# Shaping a minibinder against the RNase P protein

A surface rich in lysine and arginine poses an awkward problem: a binder has to cover the scattered nonpolar patches while leaving those long, charged side chains either paired or in water. Such was the site here, on the protein component of ribonuclease P from Pseudomonas entomophila.

Target sequence: MVSQDFSRDKRLLTPRHFKAVFDSPTGKVPGKNLLILARENGLDHPRLGLVIGKKSVKLAVQRNRLKRLMRDSFRLNQQMLAGLDIVIVARKGLGEVENPELHQHFGKLWKRLVRSRPSPAVADSAGVDSHNA

Starting minibinder, 79 residues: SNMPYMIEFIVYPLEERGVDVEKLSKLSVEELRKELREILIKYLNSGDKYIIEAIRLALAEKPFSEVIDMMVEFIKSDN

The predicted pose of the binder on its target:
Amino acid sequence: MVSQDFSRDKRLLTPRHFKAVFDSPTGKVPGKNLLILARENGLDHPRLGLVIGKKSVKLAVQRNRLKRLMRDSFRLNQQMLAGLDIVIVARKGLGEVENPELHQHFGKLWKRLVRSRPSPAVADSAGVDSHNA
Amino acid sequence: SNMPYMIEFIVYPLEERGVDVEKLSKLSVEELRKELREILIKYLNSGDKYIIEAIRLALAEKPFSEVIDMMVEFIKSDN
Repeated sequence: MVSQDFSRDKRLLTPRHFKAVFDSPTGKVPGKNLLILARENGLDHPRLGLVIGKKSVKLAVQRNRLKRLMRDSFRLNQQMLAGLDIVIVARKGLGEVENPELHQHFGKLWKRLVRSRPSPAVADSAGVDSHNA
Repeated sequence: SNMPYMIEFIVYPLEERGVDVEKLSKLSVEELRKELREILIKYLNSGDKYIIEAIRLALAEKPFSEVIDMMVEFIKSDN
């Protein structure tokens, strides 16, 4: 049932979706074993893409665990992430981090990502990326 | 440029499809180039829409030989 709150609308599904974030990210949050990139999307909801390679996380069971945890953390934080297309890139060592620590880390990383956005004084009056909606 | 991330979008989906990147990393540069050419051509003909689009997006920005060289660099590097 958790996966139903992570509908196709909430996912980056194609290489073109990912490329858009990589080409011109508006937010970057480096972590010890991961990187988060984000781009304003002009939607009323966020979207998530995951890049978790075998070069960074060797064991398939750990890659699947990380995917589930990242999706769950994203789902629980969707409100504050609205308007962002987000890519999480795993780096070496992430597979060794246990679930409680990961949950705590993502809670902090999401807040840092949101704080790194330019703070629109009034989003409508700023109007900067309204065309993407 | 976006090419380092585009290379990850080719290599990681290839790993998911069974390509043994660790074994590839042990080849000489010359042998690795040859293997990667064959792999990319195989997947361009595979009907796998995701990996085909990933490869084509990279080829829209760089020639085939340059994409191969960037993949060699990525596979040979430490993450």

All structures and outcomes below were computed, and none was tested at the bench. Each mutant was compared with the parent sequence, meaning the best design at that point, and mutations always refer to the binder.

## The margins of helices 4 and 5

R56S: a far worse predicted binder. Binder R56, in helix 4, had no lasting contact with the target, yet the serine mutant could not be placed reliably. The contacts did not explain this, though serine may have weakened the helix.

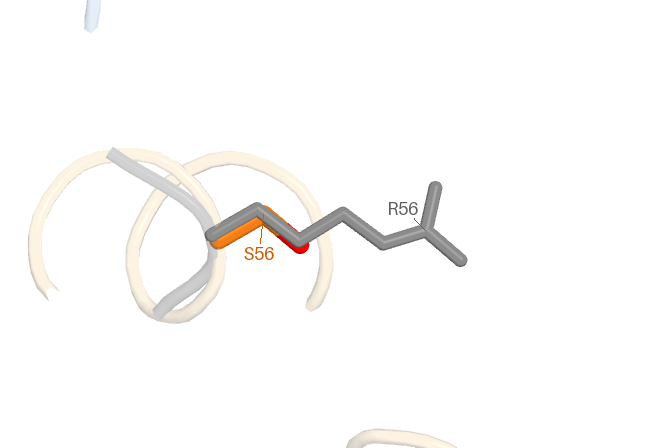
R56S overlaid on the parent's pose, old side chain gray and new orange, with no target residue (blue in other close-ups) near enough to draw. Throughout, dashed lines are the polar contacts of just the one model drawn; some don't hold up in repeat predictions, and the text doesn't count them.

Basically, I75D pushed predicted binding sharply downward. Binder I75, in helix 5, only grazed target K55, and aspartate left no convincing binding mode. An acid might seem suited to a basic target, but here it may have disrupted the binder's own packing.

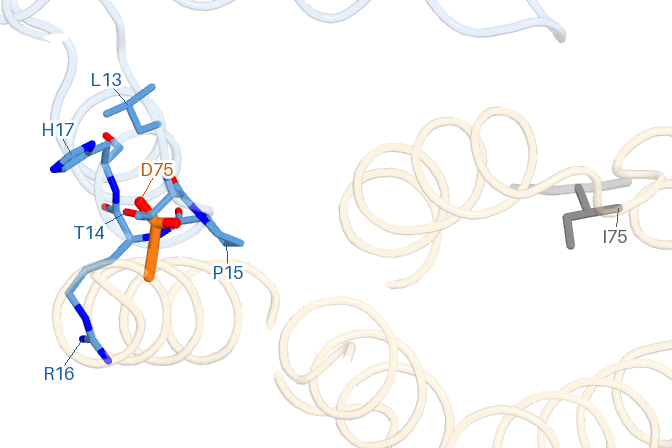
I75D overlaid on the parent's pose, with target L13 through H17.

## Helix 4 against target P15

The M6L+Y50D mutant was modelled as a worse binder than the parent sequence. In helix 1, binder L6 lay against target K19 just as methionine had. In helix 4, Y50 had covered target T14 and P15, whereas D50 reached only P15. Losing the ring was a plausible cause, but neither mutation was tested alone.

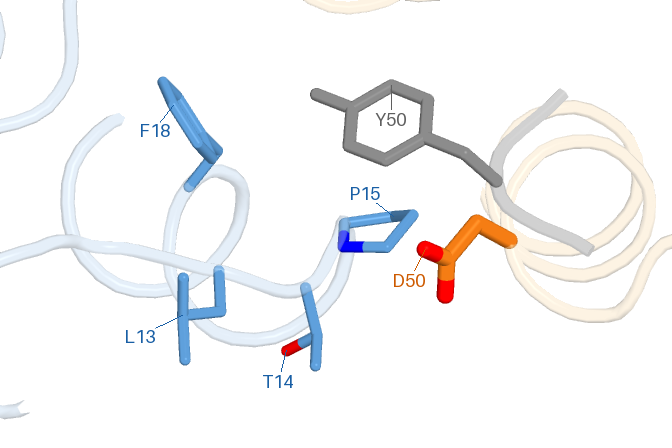
Y50D with target L13, T14, P15 and F18.

L57F was expected to leave the binder much less able to bind. Binder L57 had nestled against target P15, R16 and K19, and phenylalanine gave no dependable complex. Proline and the carbon stems of basic residues offer a nonpolar surface, but the rigid ring probably fitted it poorly.

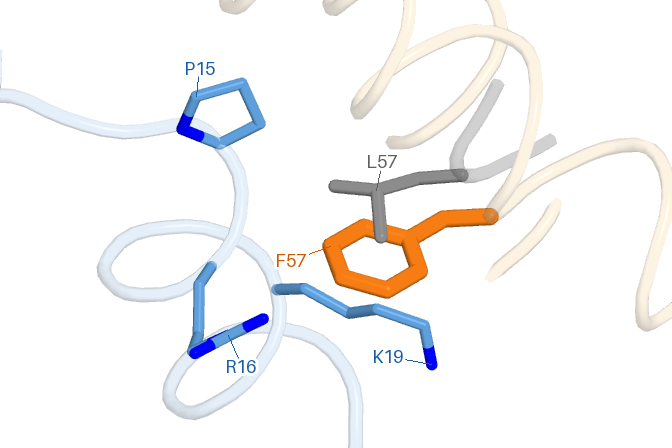
L57F with target P15, R16 and K19.

N2F+E53F: a much poorer binder, by prediction. Binder N2, in the N-terminal loop, had brushed target F22 and D23, while E53 had rested on target P15 and formed a salt bridge with R16. The mutant had no trustworthy placement, and the blame could not be divided between the phenylalanines.

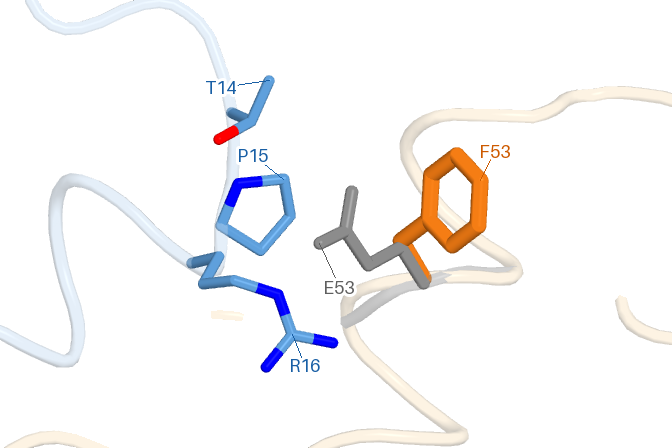
E53F overlaid on the parent's pose, with target T14, P15 and R16.

L57A drove computed binding steeply down. Without the leucine's contacts to target P15, R16 and K19, no clear bound arrangement emerged. Since a larger and a smaller residue both fared badly, this spot appeared to need something close to leucine's size and shape.

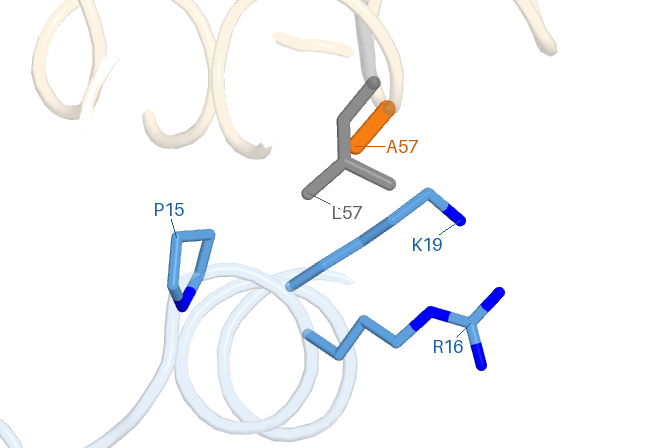
L57A with target P15, R16 and K19.

The P4K+E53D mutant was predicted to bind far better, and it became the parent sequence. Binder position 4, in helix 1, made no persistent target contact before or after. D53 stayed on target P15 but gave up the R16 salt bridge. Elsewhere, binder M6 gained target F22, and binder Y12 traded packing on target G53 for a hydrogen bond to K67. Helix 1 may have settled differently, though neither mutation could be credited alone.

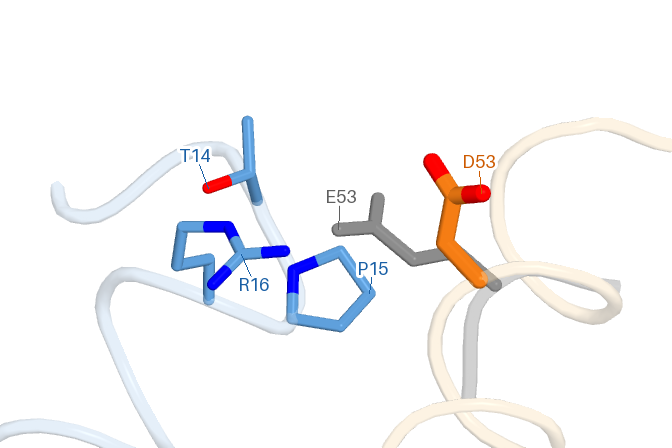
E53D with target T14, P15 and R16.

## Helix 1 and the scaffold behind it

Y5I was predicted to leave the binder far less able to bind. Binder Y5 had spanned target F22, L35 and L37, while isoleucine reached only F22. Its branching next to the backbone may have suited this helical position poorly.

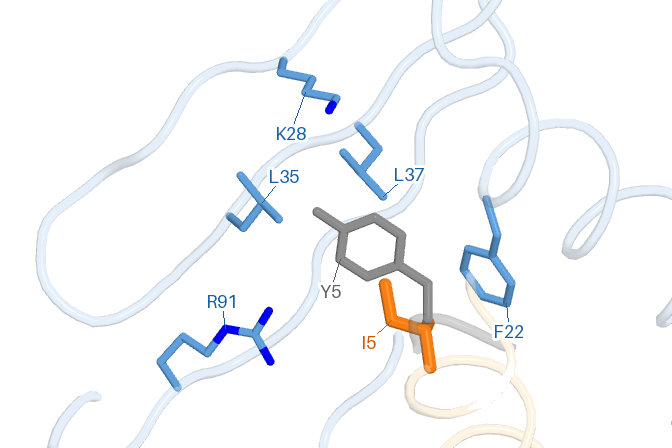
Y5I with target F22, K28, L35, L37 and R91.

F9W+D78Q: a far weaker modelled binder. In the parent sequence, binder F9 sat against target P15, F18 and F22, and loop residue D78 only skimmed target K55 and K92. The mutant found no reliable pose. Crowding by tryptophan seemed plausible, but it was not isolated.

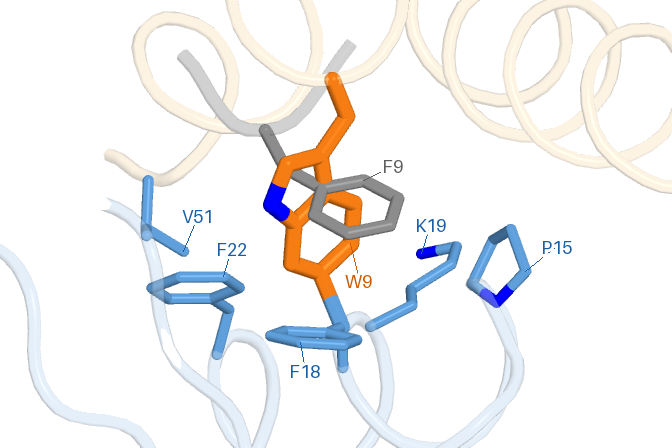
F9W with target P15, F18, K19, F22 and V51.

Basically, F64M moved predicted binding nowhere, and it was not kept. Neither side chain at this helix 5 position held on to the target. Binder Y12 regained target G53 without evident benefit.

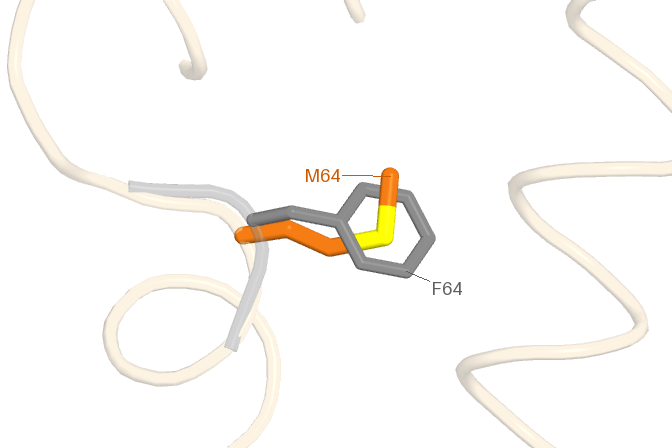
F64M, with no target residue close enough to draw.

The F9S+I75M mutant was computed to bind far worse than the parent sequence. Binder S9 scarcely reached target F18, F22 and V51, and M75 grazed target K55 as isoleucine had. Packing also disappeared between binder M6 and target F22, and between binder E61 and target K19. Removing the ring probably hollowed out the nonpolar interface, although I75M may have contributed.

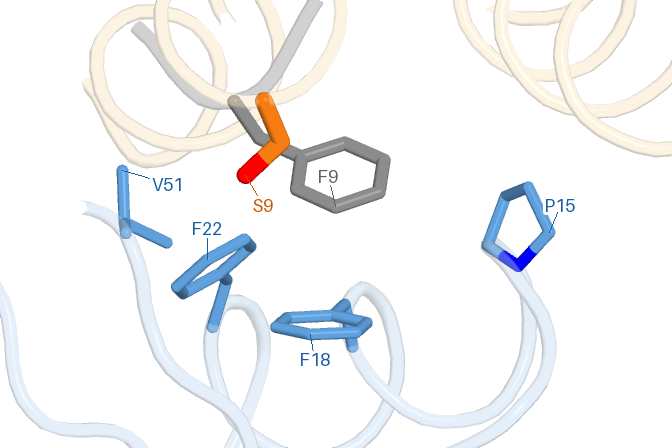
F9S with target P15, F18, F22 and V51.

E30K was expected to leave the binder about as able to bind, and was not carried forward. This helix 3 position stayed off the target with either charge. Binder Y12 picked up target G53 and binder D53 lost target P15, with little net effect.

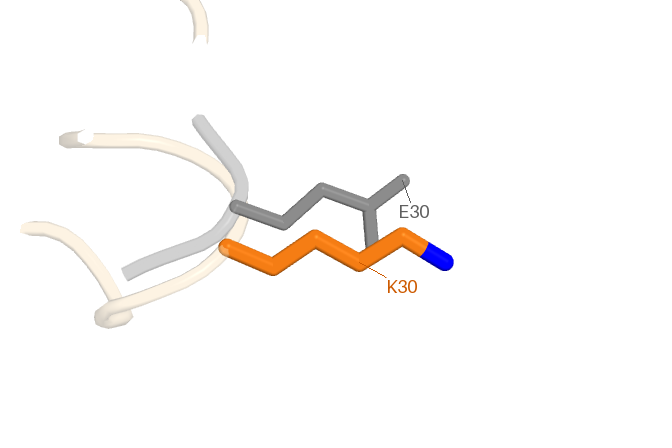
E30K, with no target residue close enough to draw.

## Around target P15 and K55

A54L: a worse predicted binder. Both side chains at this helix 4 position touched target P15, but binder F9 shifted from target P15 to V51, and binder Y12 gained target G53. The extra bulk may have nudged helix 1 aside.

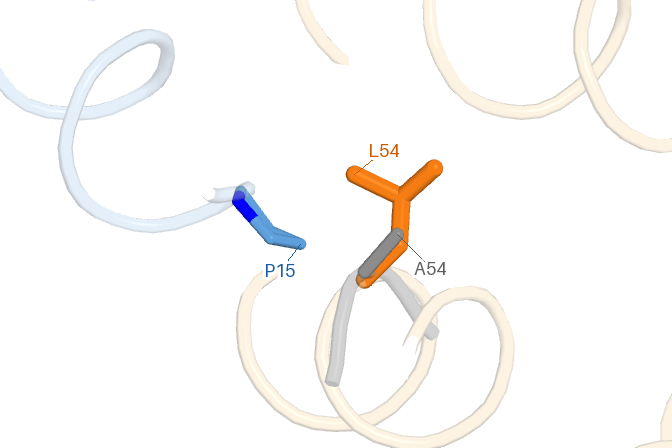
A54L with target P15.

S77Y sent modelled binding sharply downward. Binder S77, in the C-terminal loop, had made a backbone hydrogen bond to target K55, and the tyrosine mutant could not be positioned with confidence. A backbone bond does not require serine, so the ring perhaps disturbed the loop's shape.

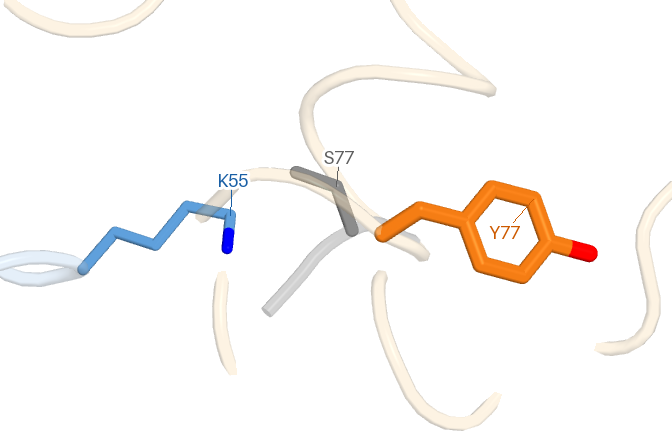
S77Y overlaid on the parent's pose, with target K55.

The Y50I mutant was a far worse predicted binder than the parent sequence. Binder I50 kept target P15 but lost T14, while binder Y12 gained target G53. Aromatic rings stack well on proline, which may be why a nonpolar side chain alone did not suffice.

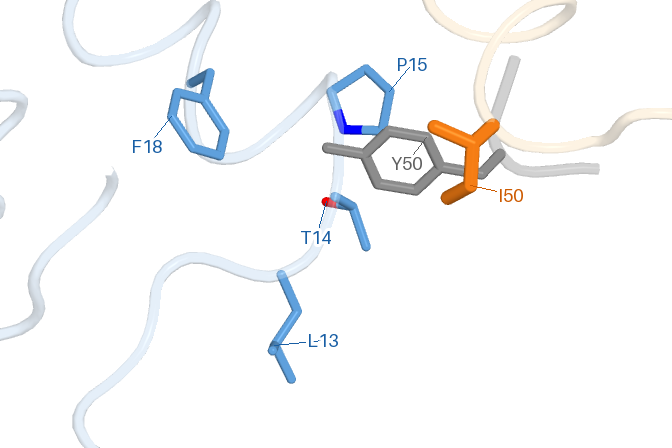
Y50I with target L13, T14, P15 and F18.

## The target F22 patch and the supporting helices

F9Y was expected to leave the binder less able to bind. Binder Y9 retained target P15, F18 and F22, and binder N2 even gained target F22, so the contacts offered no clear explanation. Burying a hydroxyl among nonpolar groups may have carried a cost.

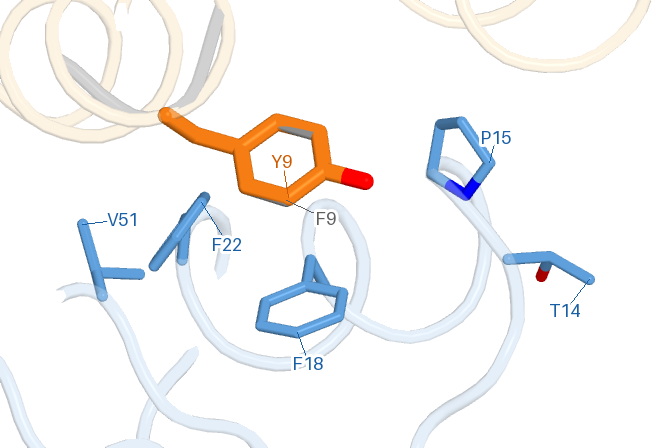
F9Y with target T14, P15, F18, F22 and V51.

Y5L: a better predicted binder, and the new parent sequence. Leucine kept target F22 and released L35 and L37. Binder E8 gained packing on target V51, binder Y12 reached target L50, and binder E16 formed a salt bridge with target K67, while binder Y50 lost target T14. Isoleucine had also touched only F22, so the difference probably lay in leucine's shape and greater ease in a helix, which may have let helix 1 seat better.

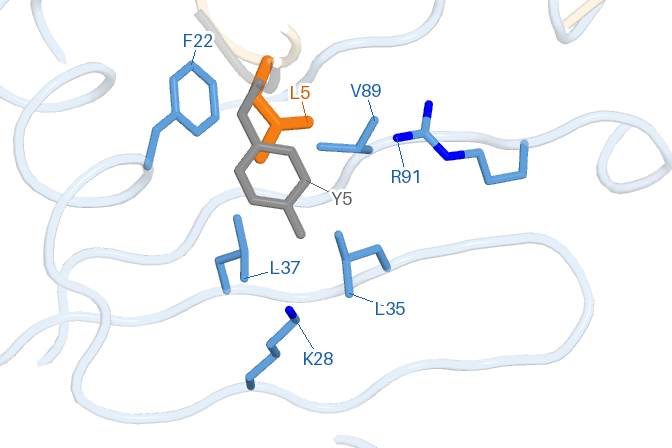
Y5L with target F22, K28, L35, L37, V89 and R91.

Basically, L5Y+D69E pushed computed binding downward. The restored tyrosine recovered target L35 and L37 and hydrogen-bonded to K28, and binder Y50 regained target T14, but the new contacts of binder E8, Y12 and E16 vanished. Position 69, in helix 5, stayed off the target. Given the Y5L result, the reversion was the likely cause: a residue with more contacts of its own can cost its neighbours theirs.

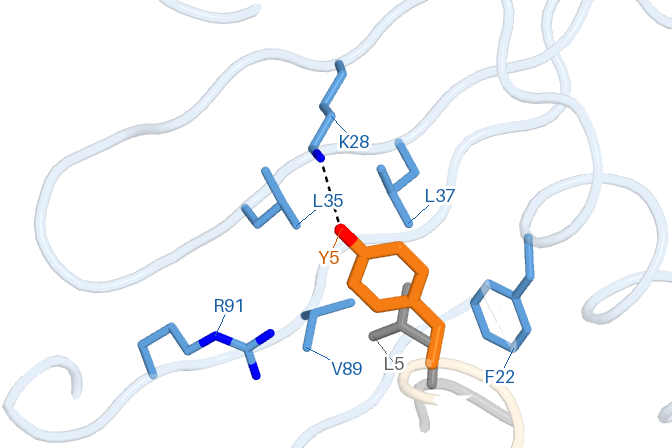
L5Y with target F22, K28, L35, L37, V89 and R91.

The I51A mutant was predicted to bind far worse than the parent sequence. Neither residue at this helix 4 position engaged the target steadily, so the interface contacts gave no reason. Isoleucine may have been bracing the binder's fold.

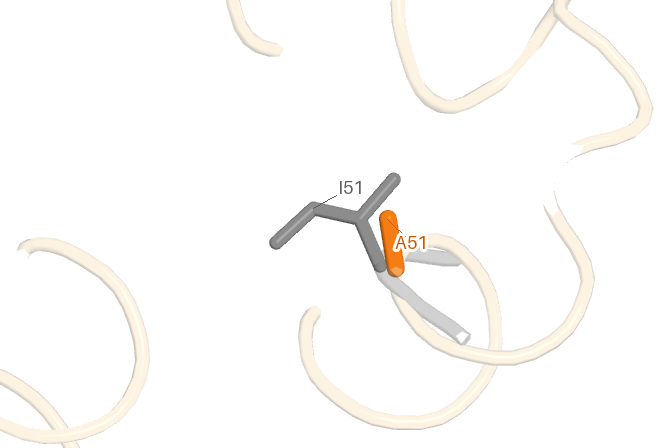
I51A, with no target residue close enough to draw.

## The interface as a whole

The best design was P4K+Y5L+E53D, predicted to bind far better than the start and modelled with a confident interface.

Final sequence: SNMKLMIEFIVYPLEERGVDVEKLSKLSVEELRKELREILIKYLNSGDKYIIDAIRLALAEKPFSEVIDMMVEFIKSDN

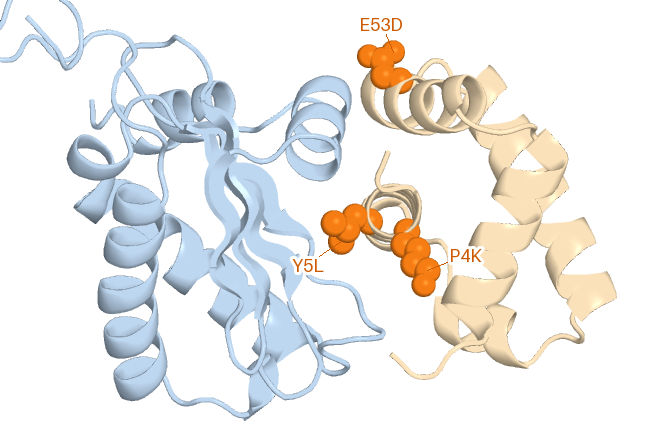
The final complex, target pale blue and binder pale orange, with side chains that differ from the start as orange spheres.

The predictions favored a nonpolar face on binder helix 1: leucine at 5 on target F22, methionine at 6 on K19 and F22, phenylalanine at 9 among P15, F18, F22 and V51, and tyrosine at 12 along L50, V51 and I52. Acids bordered this face, with binder E8, E16 and E61 pairing with target R91, K67 and K19, respectively, and binder E15 hydrogen-bonding to the target K54 backbone.

Around target P15, they favored a binder helix 4 with tyrosine at 50, a small residue at 54 and leucine at 57. Aspartate at 53 was tested only alongside lysine at 4. At the C-terminal end, binder F74 and S77 held target K55, and binder N79 hydrogen-bonded to target S56.

The predictions argued against isoleucine at binder position 5, any tested replacement for F9, extra bulk at 54 or 77, and resizing L57. They also favored leaving binder I51, R56 and I75 in place, even though these made little or no contact with the target.